Reshaping a minibinder for 8-oxo-dGTP diphosphatase

The starting design is a 64-residue minibinder with three helices, set against an 8-oxo-dGTP diphosphatase from the Bacteroidota/Chlorobiota group. All structures and binding effects here are predicted from computer models, not measured.

Target sequence: MQRGNGWCHLPDTRPEPLSHSHTGEAMFDEQDELVRVAVAVIRKDEEVLICQRGINHRYGLKWEFPGGKTIPGETLVECLERELWEEINIEPVKPKELKTIQATYPDGGNFLITFFLVTEFTGELENKVFEDIKWVHPDNISQYEMLQGSVPILPYLK

Starting design: MTREEELEEILRAMEREFGQPFDPSDYTEEDIEIMVNFRRRMLAEGETEESIALSLQLYFSYLR

Backbone model:
Amino acid sequence: MQRGNGWCHLPDTRPEPLSHSHTGEAMFDEQDELVRVAVAVIRKDEEVLICQRGINHRYGLKWEFPGGKTIPGETLVECLERELWEEINIEPVKPKELKTIQATYPDGGNFLITFFLVTEFTGELENKVFEDIKWVHPDNISQYEMLQGSVPILPYLK
Amino acid sequence: MTREEELEEILRAMEREFGQPFDPSDYTEEDIEIMVNFRRRMLAEGETEESIALSLQLYFSYLR
Repeated sequence: MQRGNGWCHLPDTRPEPLSHSHTGEAMFDEQDELVRVAVAVIRKDEEVLICQRGINHRYGLKWEFPGGKTIPGETLVECLERELWEEINIEPVKPKELKTIQATYPDGGNFLITFFLVTEFTGELENKVFEDIKWVHPDNISQYEMLQGSVPILPYLK
Repeated sequence: MTREEELEEILRAMEREFGQPFDPSDYTEEDIEIMVNFRRRMLAEGETEESIALSLQLYFSYLR
């Protein structure tokens, strides 16, 4: 399932995009047609955790915030919990929604990316899947090649 | 506009909007076809290059 950075869950053969979803979760037990991504901005003191993608992935060796795509039947918070456990061995405590971005699939549907603020967690932080992980002060993030999809959240780290 | 020229416009828009150069070798032939077809459709619908670039970058970053 995971390919070393937690971003490969579904095949690229998606049935059909949902183009009419506007207000969050869809009805009719079709939640698995709306793709959601949960991304964790994990803070400790003044620093945030950044994680380096493995060399064999798209954008290999770029740095990102950990997370992944929901699987059918999962809430967004359950997704965040699963991804952080699988990738870095922690459980977030009361994660807070920081920002949600809606974007369009190339074939016409929409997907949502939610960045969660995580200031408290249990477990022992352990790199399970990344090339490297680092605690970095936001002022120094520009020294790292960040995944382009992470760029929209950077202004919110101040 | 040729397919190659359209790809150049897409990559320039992504670079402009995200402030980092893009490496064309990160994209397969299928990825390029996805990008070009998406741009054509979205421009026809009145979307901006900025909106198109954001959608493509998020798609390839998180969903590819």

The binder's third helix lays L58, Y59, Y62 and L63 against a largely hydrophobic target surface that includes V37, F111 and I113. Its second helix covers the target's T104 to P106, while its first reaches target Q148. Each step makes replacements in the baseline, the best design so far.

Step 1. Problem: Binder S55 hydrogen-bonds to the backbone of target T104, and binder L63 rests on target V35, K69, Y105 and F111. What is the predicted binding outcome of S55N/L63M? Solution: An improvement, and both replacements are kept. N55 retains the bond and adds packing on target A103 and T104, while flexible M63 keeps leucine's partners. Binder Y59 also gains a hydrogen bond to target D12. A fuller fit may explain the gain, despite some packing lost elsewhere.

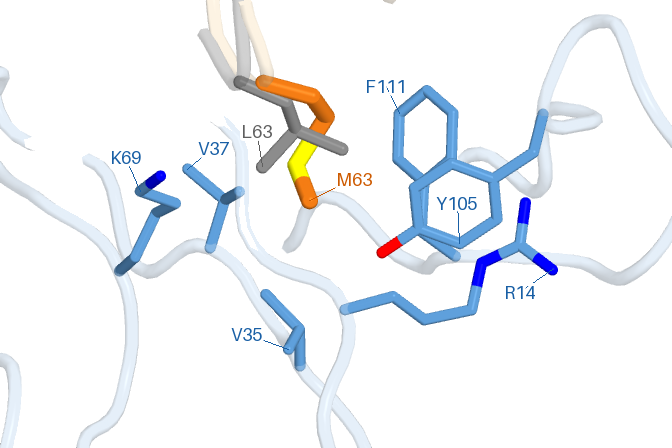
L63M near target V35, K69, Y105 and F111, with the old side chain gray, the new one orange and target residues blue. Throughout, dashed lines are the polar contacts of just the one model drawn; a bond that most other predictions lack is treated as absent in the text.

Step 2. Problem: Binder Q20 now hydrogen-bonds to target K62 and the M146 backbone, while binder M14 and E47 have no lasting contacts. Is M14Y/Q20E/E47M predicted to out-bind the baseline? Solution: Yes, and all three carry forward. Y14 and E20 both hydrogen-bond to target Q148, with the tyrosine also lying against it, and binder L54 meets target P152. M47 stays clear. Engaging the Q148 amide, which can both donate and accept hydrogen bonds, probably helps.

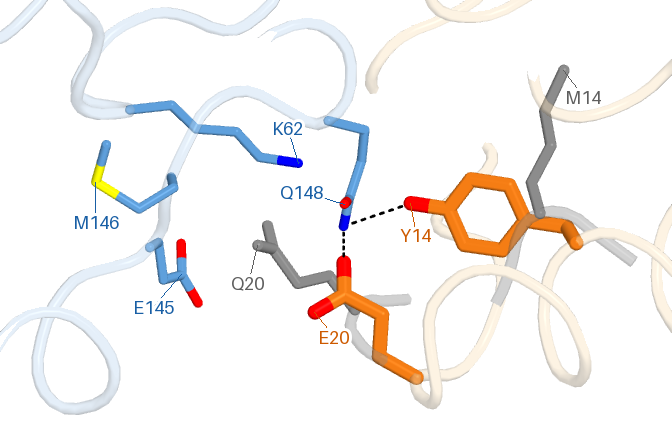
Q20E and M14Y beside target K62, M146 and Q148.

Step 3. Problem: Binder R41 and N55 bond to the target backbone at P106 and T104, and binder Y59 sits against target Y105, P106 and F111. Is R41I/N55R/Y59M predicted to improve on the baseline? Solution: No, it is a long way backward, with no reliable placement on the target. Isoleucine's side chain cannot hydrogen-bond and methionine has no ring, so the hold on this stretch may suffer in several ways.

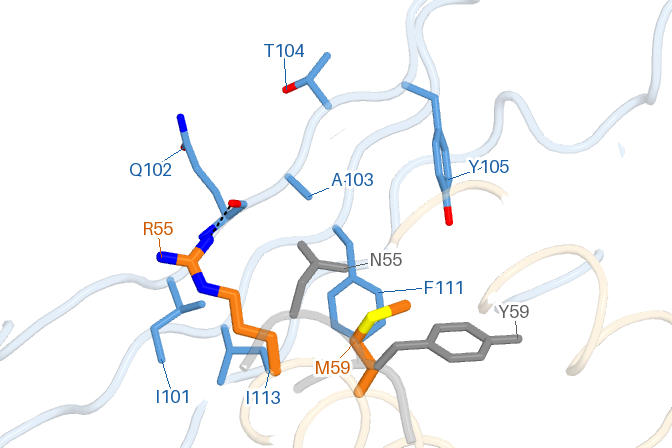
Y59M and N55R near target A103, T104, Y105 and F111.

Step 4. Problem: Binder D31 forms a salt bridge with target R58, and binder Q57 touches target Y59 and Q148. Binder S61 packs against target L147 and bonds to R53 and G149. Does D31W/Q57S/S61L hurt predicted binding? Solution: Yes, badly. The binder shifts, W31 trades the salt bridge for contact with target P15, and S57 only grazes the surface. L61 keeps just L147, and binder Y14 and F18 leave target Q148. Losing so much polar anchoring is a plausible cause.

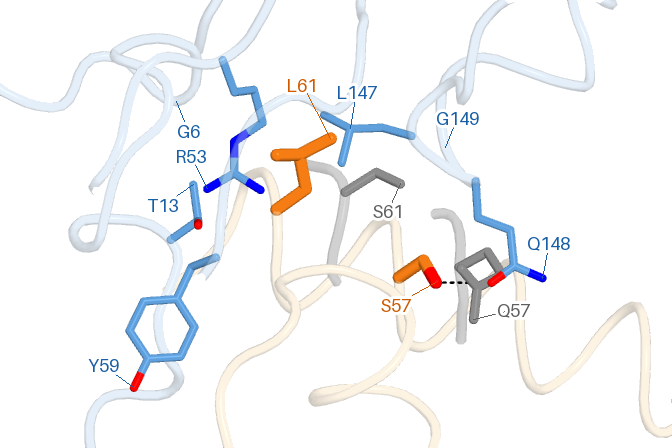
S61L and Q57S among target R53, Y59, L147, Q148 and G149.

Step 5. Problem: Binder L58 and Y62 share target I113 and G149, with Y62 also covering V37, V39 and L147 and bonding to the G149 backbone. Binder M63 lies by target K69 and F111. What is the expected effect of L58F/Y62F/M63P? Solution: Much weaker binding. The binder moves, F62 loses most of tyrosine's partners, and P63 keeps only a backbone bond to target K69. Proline may distort the helix end, or the two phenylalanines may fit poorly.

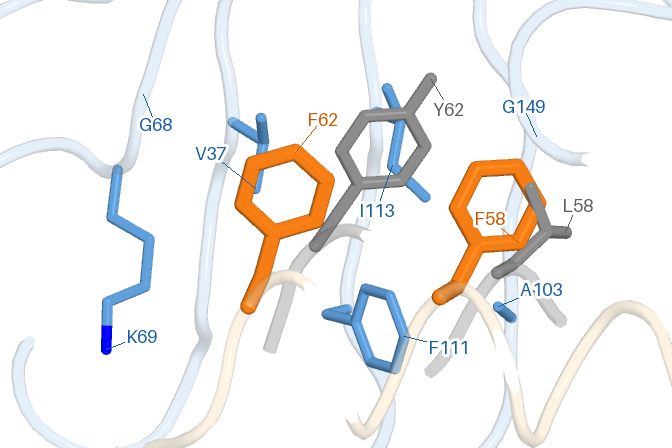
Y62F and L58F near target V37, K69, F111, I113 and G149.

Step 6. Problem: Binder E20 bonds to target Q148, binder F38 covers target T104 to P106, and binder L58 meets target A103, F111, I113 and G149. Where is E20L/F38Y/L58I predicted to land relative to the baseline? Solution: Below it. I58 keeps the same partners, and Y38 bonds to target T104 but leaves Y105. L20 turns to target V151, and binder Y14 switches to the backbone of Q148. A looser hold on that glutamine's side chain may be the cost.

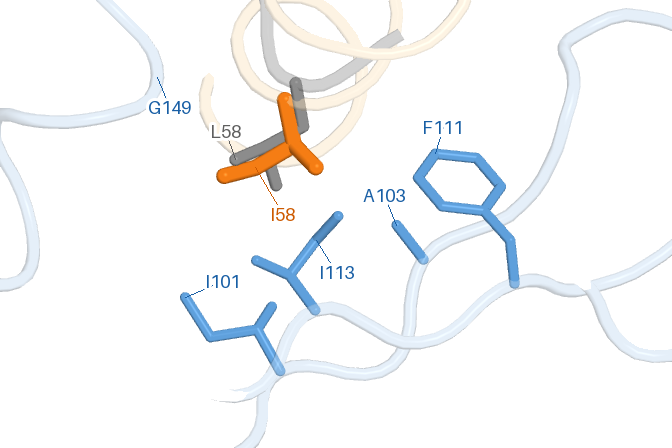
L58I against target A103, F111, I113 and G149.

Step 7. Problem: Binder Y14 holds target Q148, binder L54 touches target P152, and binder Y62 covers the hydrophobic patch around target V37. What outcome is predicted for Y14L/L54E/Y62H? Solution: A large reduction in binding, and no convincing complex emerges. Leucine lacks the hydroxyl for bonding to Q148, while glutamate and histidine bring polarity to nonpolar contacts. Any of these could contribute.

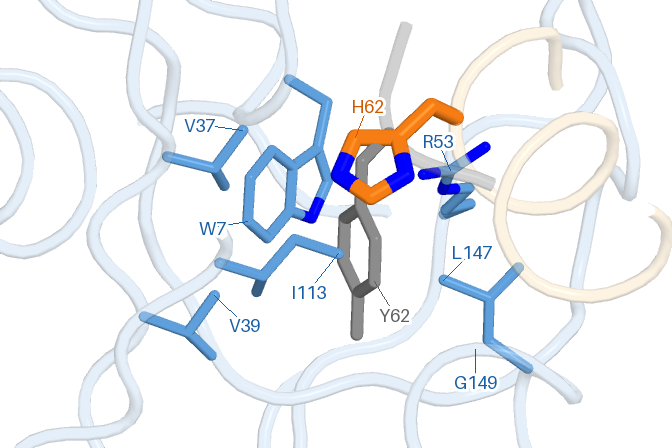
Y62H overlaid on the baseline's pose, near target V37, V39, I113 and L147.

Step 8. Problem: Binder Y27 packs against and hydrogen-bonds to target Y59. Binder N55 and S61 bond to the target backbone at T104 and G149. Can Y27I/N55W/S61V beat the baseline in the prediction? Solution: No, it falls far short, and its position on the target is uncertain. All three replacements remove a polar group used at the interface, and tryptophan may also be too large for its spot.

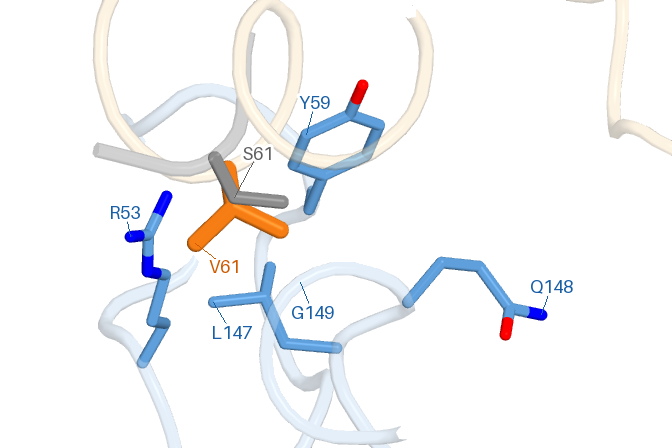
S61V overlaid on the baseline's pose, near target R53, L147 and G149.

Step 9. Problem: Binder F18 leans on target Q148 and V151, binder E20 bonds to Q148, and binder I34 touches target P106. Is F18L/E20R/I34M a predicted improvement? Solution: No, a major setback. M34 still meets P106 and R20 bonds to the target's M146 backbone, but L18 hardly reaches Q148, and binder L54 leaves target P152. The smaller leucine may underfill this edge, though the contacts only partly explain so large a drop.

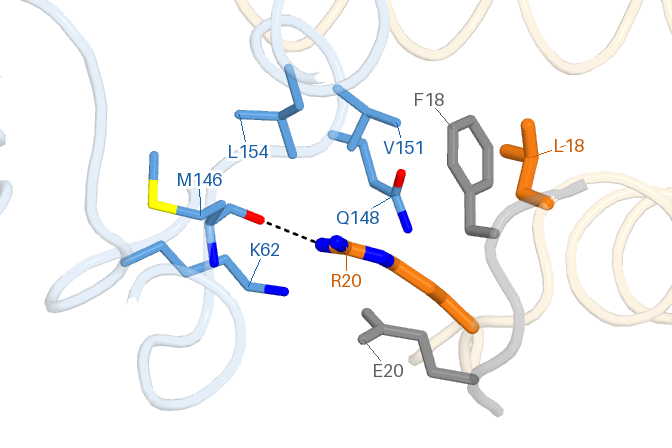
E20R and F18L near target M146, Q148 and V151.

Step 10. Problem: Binder N55 sits on target A103 and T104, binder S61 on target L147, and binder M63 by target Y105 and F111. Does N55S/S61Y/M63L harm modelled binding? Solution: Yes, severely, leaving no dependable pose. Two replacements restore starting residues, undoing step 1. Since the starting design docks with both, suspicion falls on the bulky tyrosine at 61, although it is not tested alone.

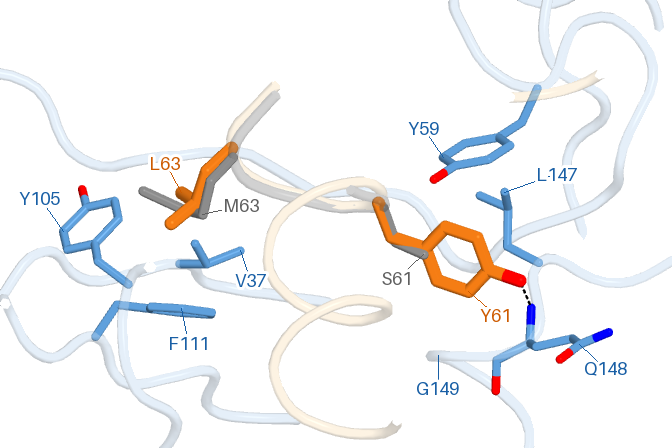
S61Y and M63L near target Y59, Y105, F111 and L147.

Step 11. Problem: Binder N55 bonds to the target's T104 backbone, and binder Y62 spans target V37, V39, I113, L147 and G149. What should N55M/Y62L do to binding? Solution: It is expected to diminish it sharply, and the model cannot place the binder with confidence. Both new side chains are hydrophobic, so greasiness alone seems insufficient. Asparagine's amide, tyrosine's reach or both may be missed.

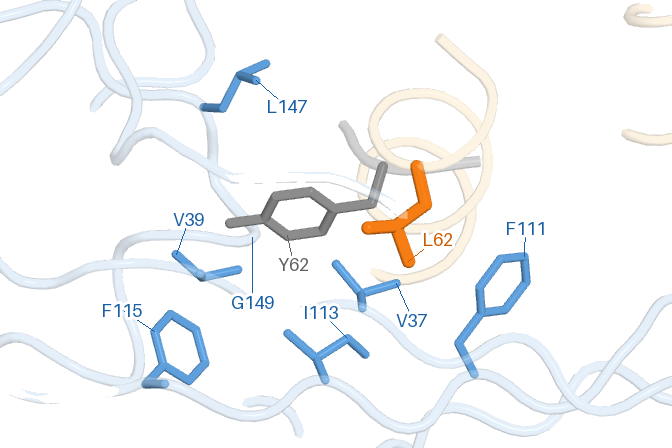
Y62L near target V37, V39, I113 and L147.

Step 12. Problem: Binder F38 and R41 both engage target P106, and binder L58 nestles by target F111 and I113. How does F38T/R41D/L58Y compare with the baseline? Solution: It is predicted far below. Y58 gains target I101 and a bond to the G149 backbone, but the binder shifts, T38 only brushes P106, and D41 makes no lasting contact. Shortening two side chains probably loosens the second helix, and aspartate cannot replace arginine as a hydrogen-bond donor.

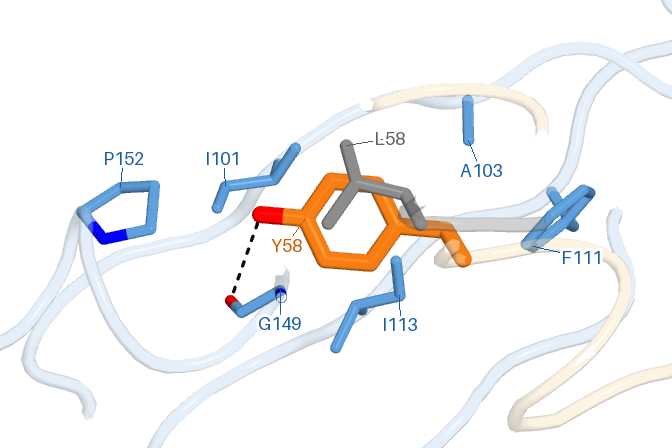
L58Y against target I101, A103, F111, I113 and G149.

Step 13. Problem: Binder S61 and Y62 both touch target L147 and bond to the G149 backbone. What is the modelled outcome of S61H/Y62N? Solution: A steep reduction in binding, without a trustworthy pose. Asparagine is probably too short and polar for the patch at target V37 and V39, and histidine's ring may crowd the neighboring site.

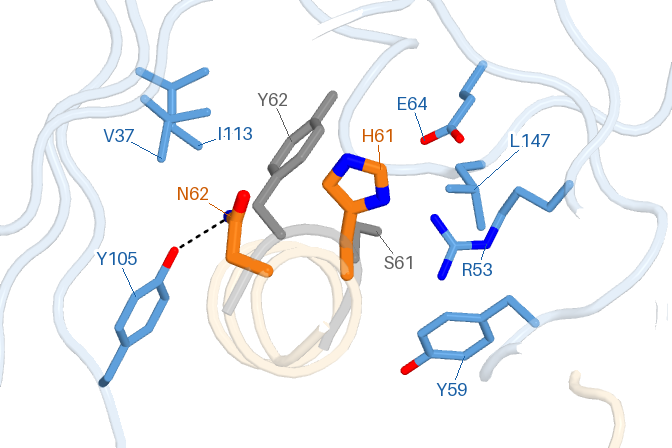
Y62N and S61H near target V37, R53, I113 and L147.

Step 14. Problem: Binder F18 touches target Q148 and V151, binder D26 meets target R58 and Y59, and binder S61 bonds to target R53 and G149. Is F18M/D26F/S61F expected to out-bind the baseline? Solution: No, it trails by a wide margin. F26 packs along target N56 to R58, and F61 against R53, Y59, E64 and L147, but their predecessors' hydrogen bonds vanish. M18 loses V151, and binder Y14 and E20 release Q148. The extra packing apparently cannot repay these losses.

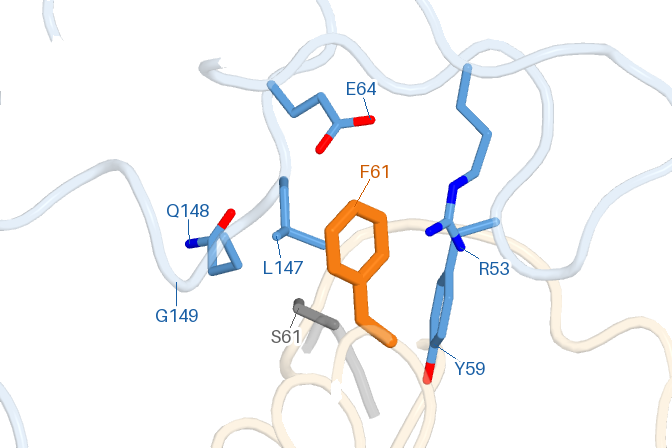
S61F among target R53, Y59, E64 and L147.

Step 15. Problem: Binder N55 bonds to target T104, while binder S61 and Y62 flank target L147 and G149. Is N55L/S61E/Y62E predicted to be an advance? Solution: No, it is much worse, with no credible docking position. Leucine removes the amide at 55, and glutamate at 62 would put a charge against hydrophobic residues, which is usually costly. The share due to E61 cannot be separated here.

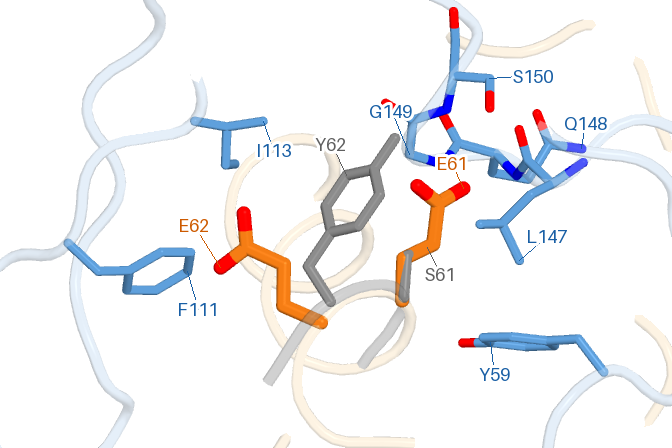
Y62E and S61E overlaid on the baseline's pose, near target Y59, I113, L147 and G149.

Step 16. Problem: Binder E17 and P24 have no persistent target contacts, while binder S61 engages target R53, L147 and G149. Does E17K/P24A/S61E hurt predicted binding? Solution: No, it helps, and all three are kept. K17 and A24 stay off the target. E61 retains serine's partners and adds packing on target Y59 and a bond to the Q148 backbone, though binder Y62 loses touch with G149 and binder Q57 loses its bond to target Y59. Glutamate's reach toward backbone NH groups is the likeliest benefit, suggesting that step 15 suffers from its other replacements.

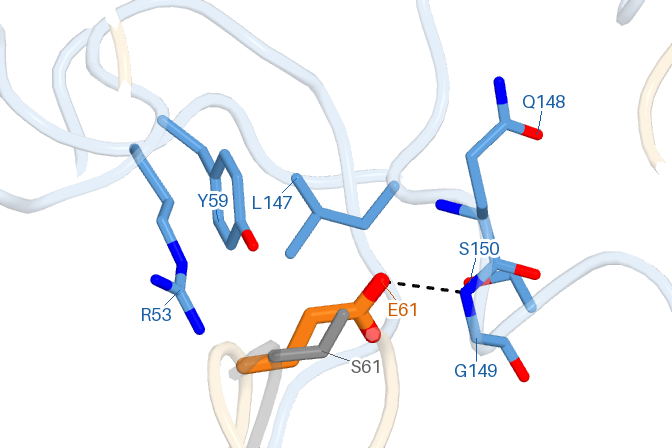
S61E among target R53, Y59, L147, Q148 and G149.

The best design combines steps 1, 2 and 16. It is predicted to bind far better than the start, with a confidently modelled interface.

Final design: MTREEELEEILRAYERKFGEPFDASDYTEEDIEIMVNFRRRMLAEGMTEESIALNLQLYFEYMR

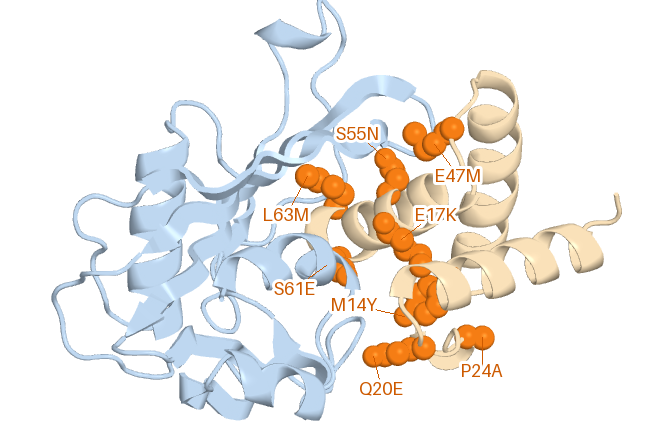
The final complex, with the target pale blue, the binder pale orange and the side chains that differ from the start as orange spheres.

So what does this target want? Replacements always come in groups, so each preference is an inference. On the binder's third helix, the predictions favor leucine at 58, tyrosines at 59 and 62, and methionine at 63 to cover the target surface around V37, Y105, F111 and I113. Beside these they favor polar side chains that reach the target backbone: asparagine at 55 and glutamate at 61.

Around the edges, they favor binder Y14, F18 and E20 gathered at target Q148, binder F38 and R41 at target P106, and binder D26, Y27 and D31 at target R58 and Y59. They argue against rings or branched hydrophobic residues at binder position 61, proline at 63, and trading hydrogen bonds for bulk. Above all, they favor keeping binder Y62, since every variant that replaces it is predicted to bind much worse.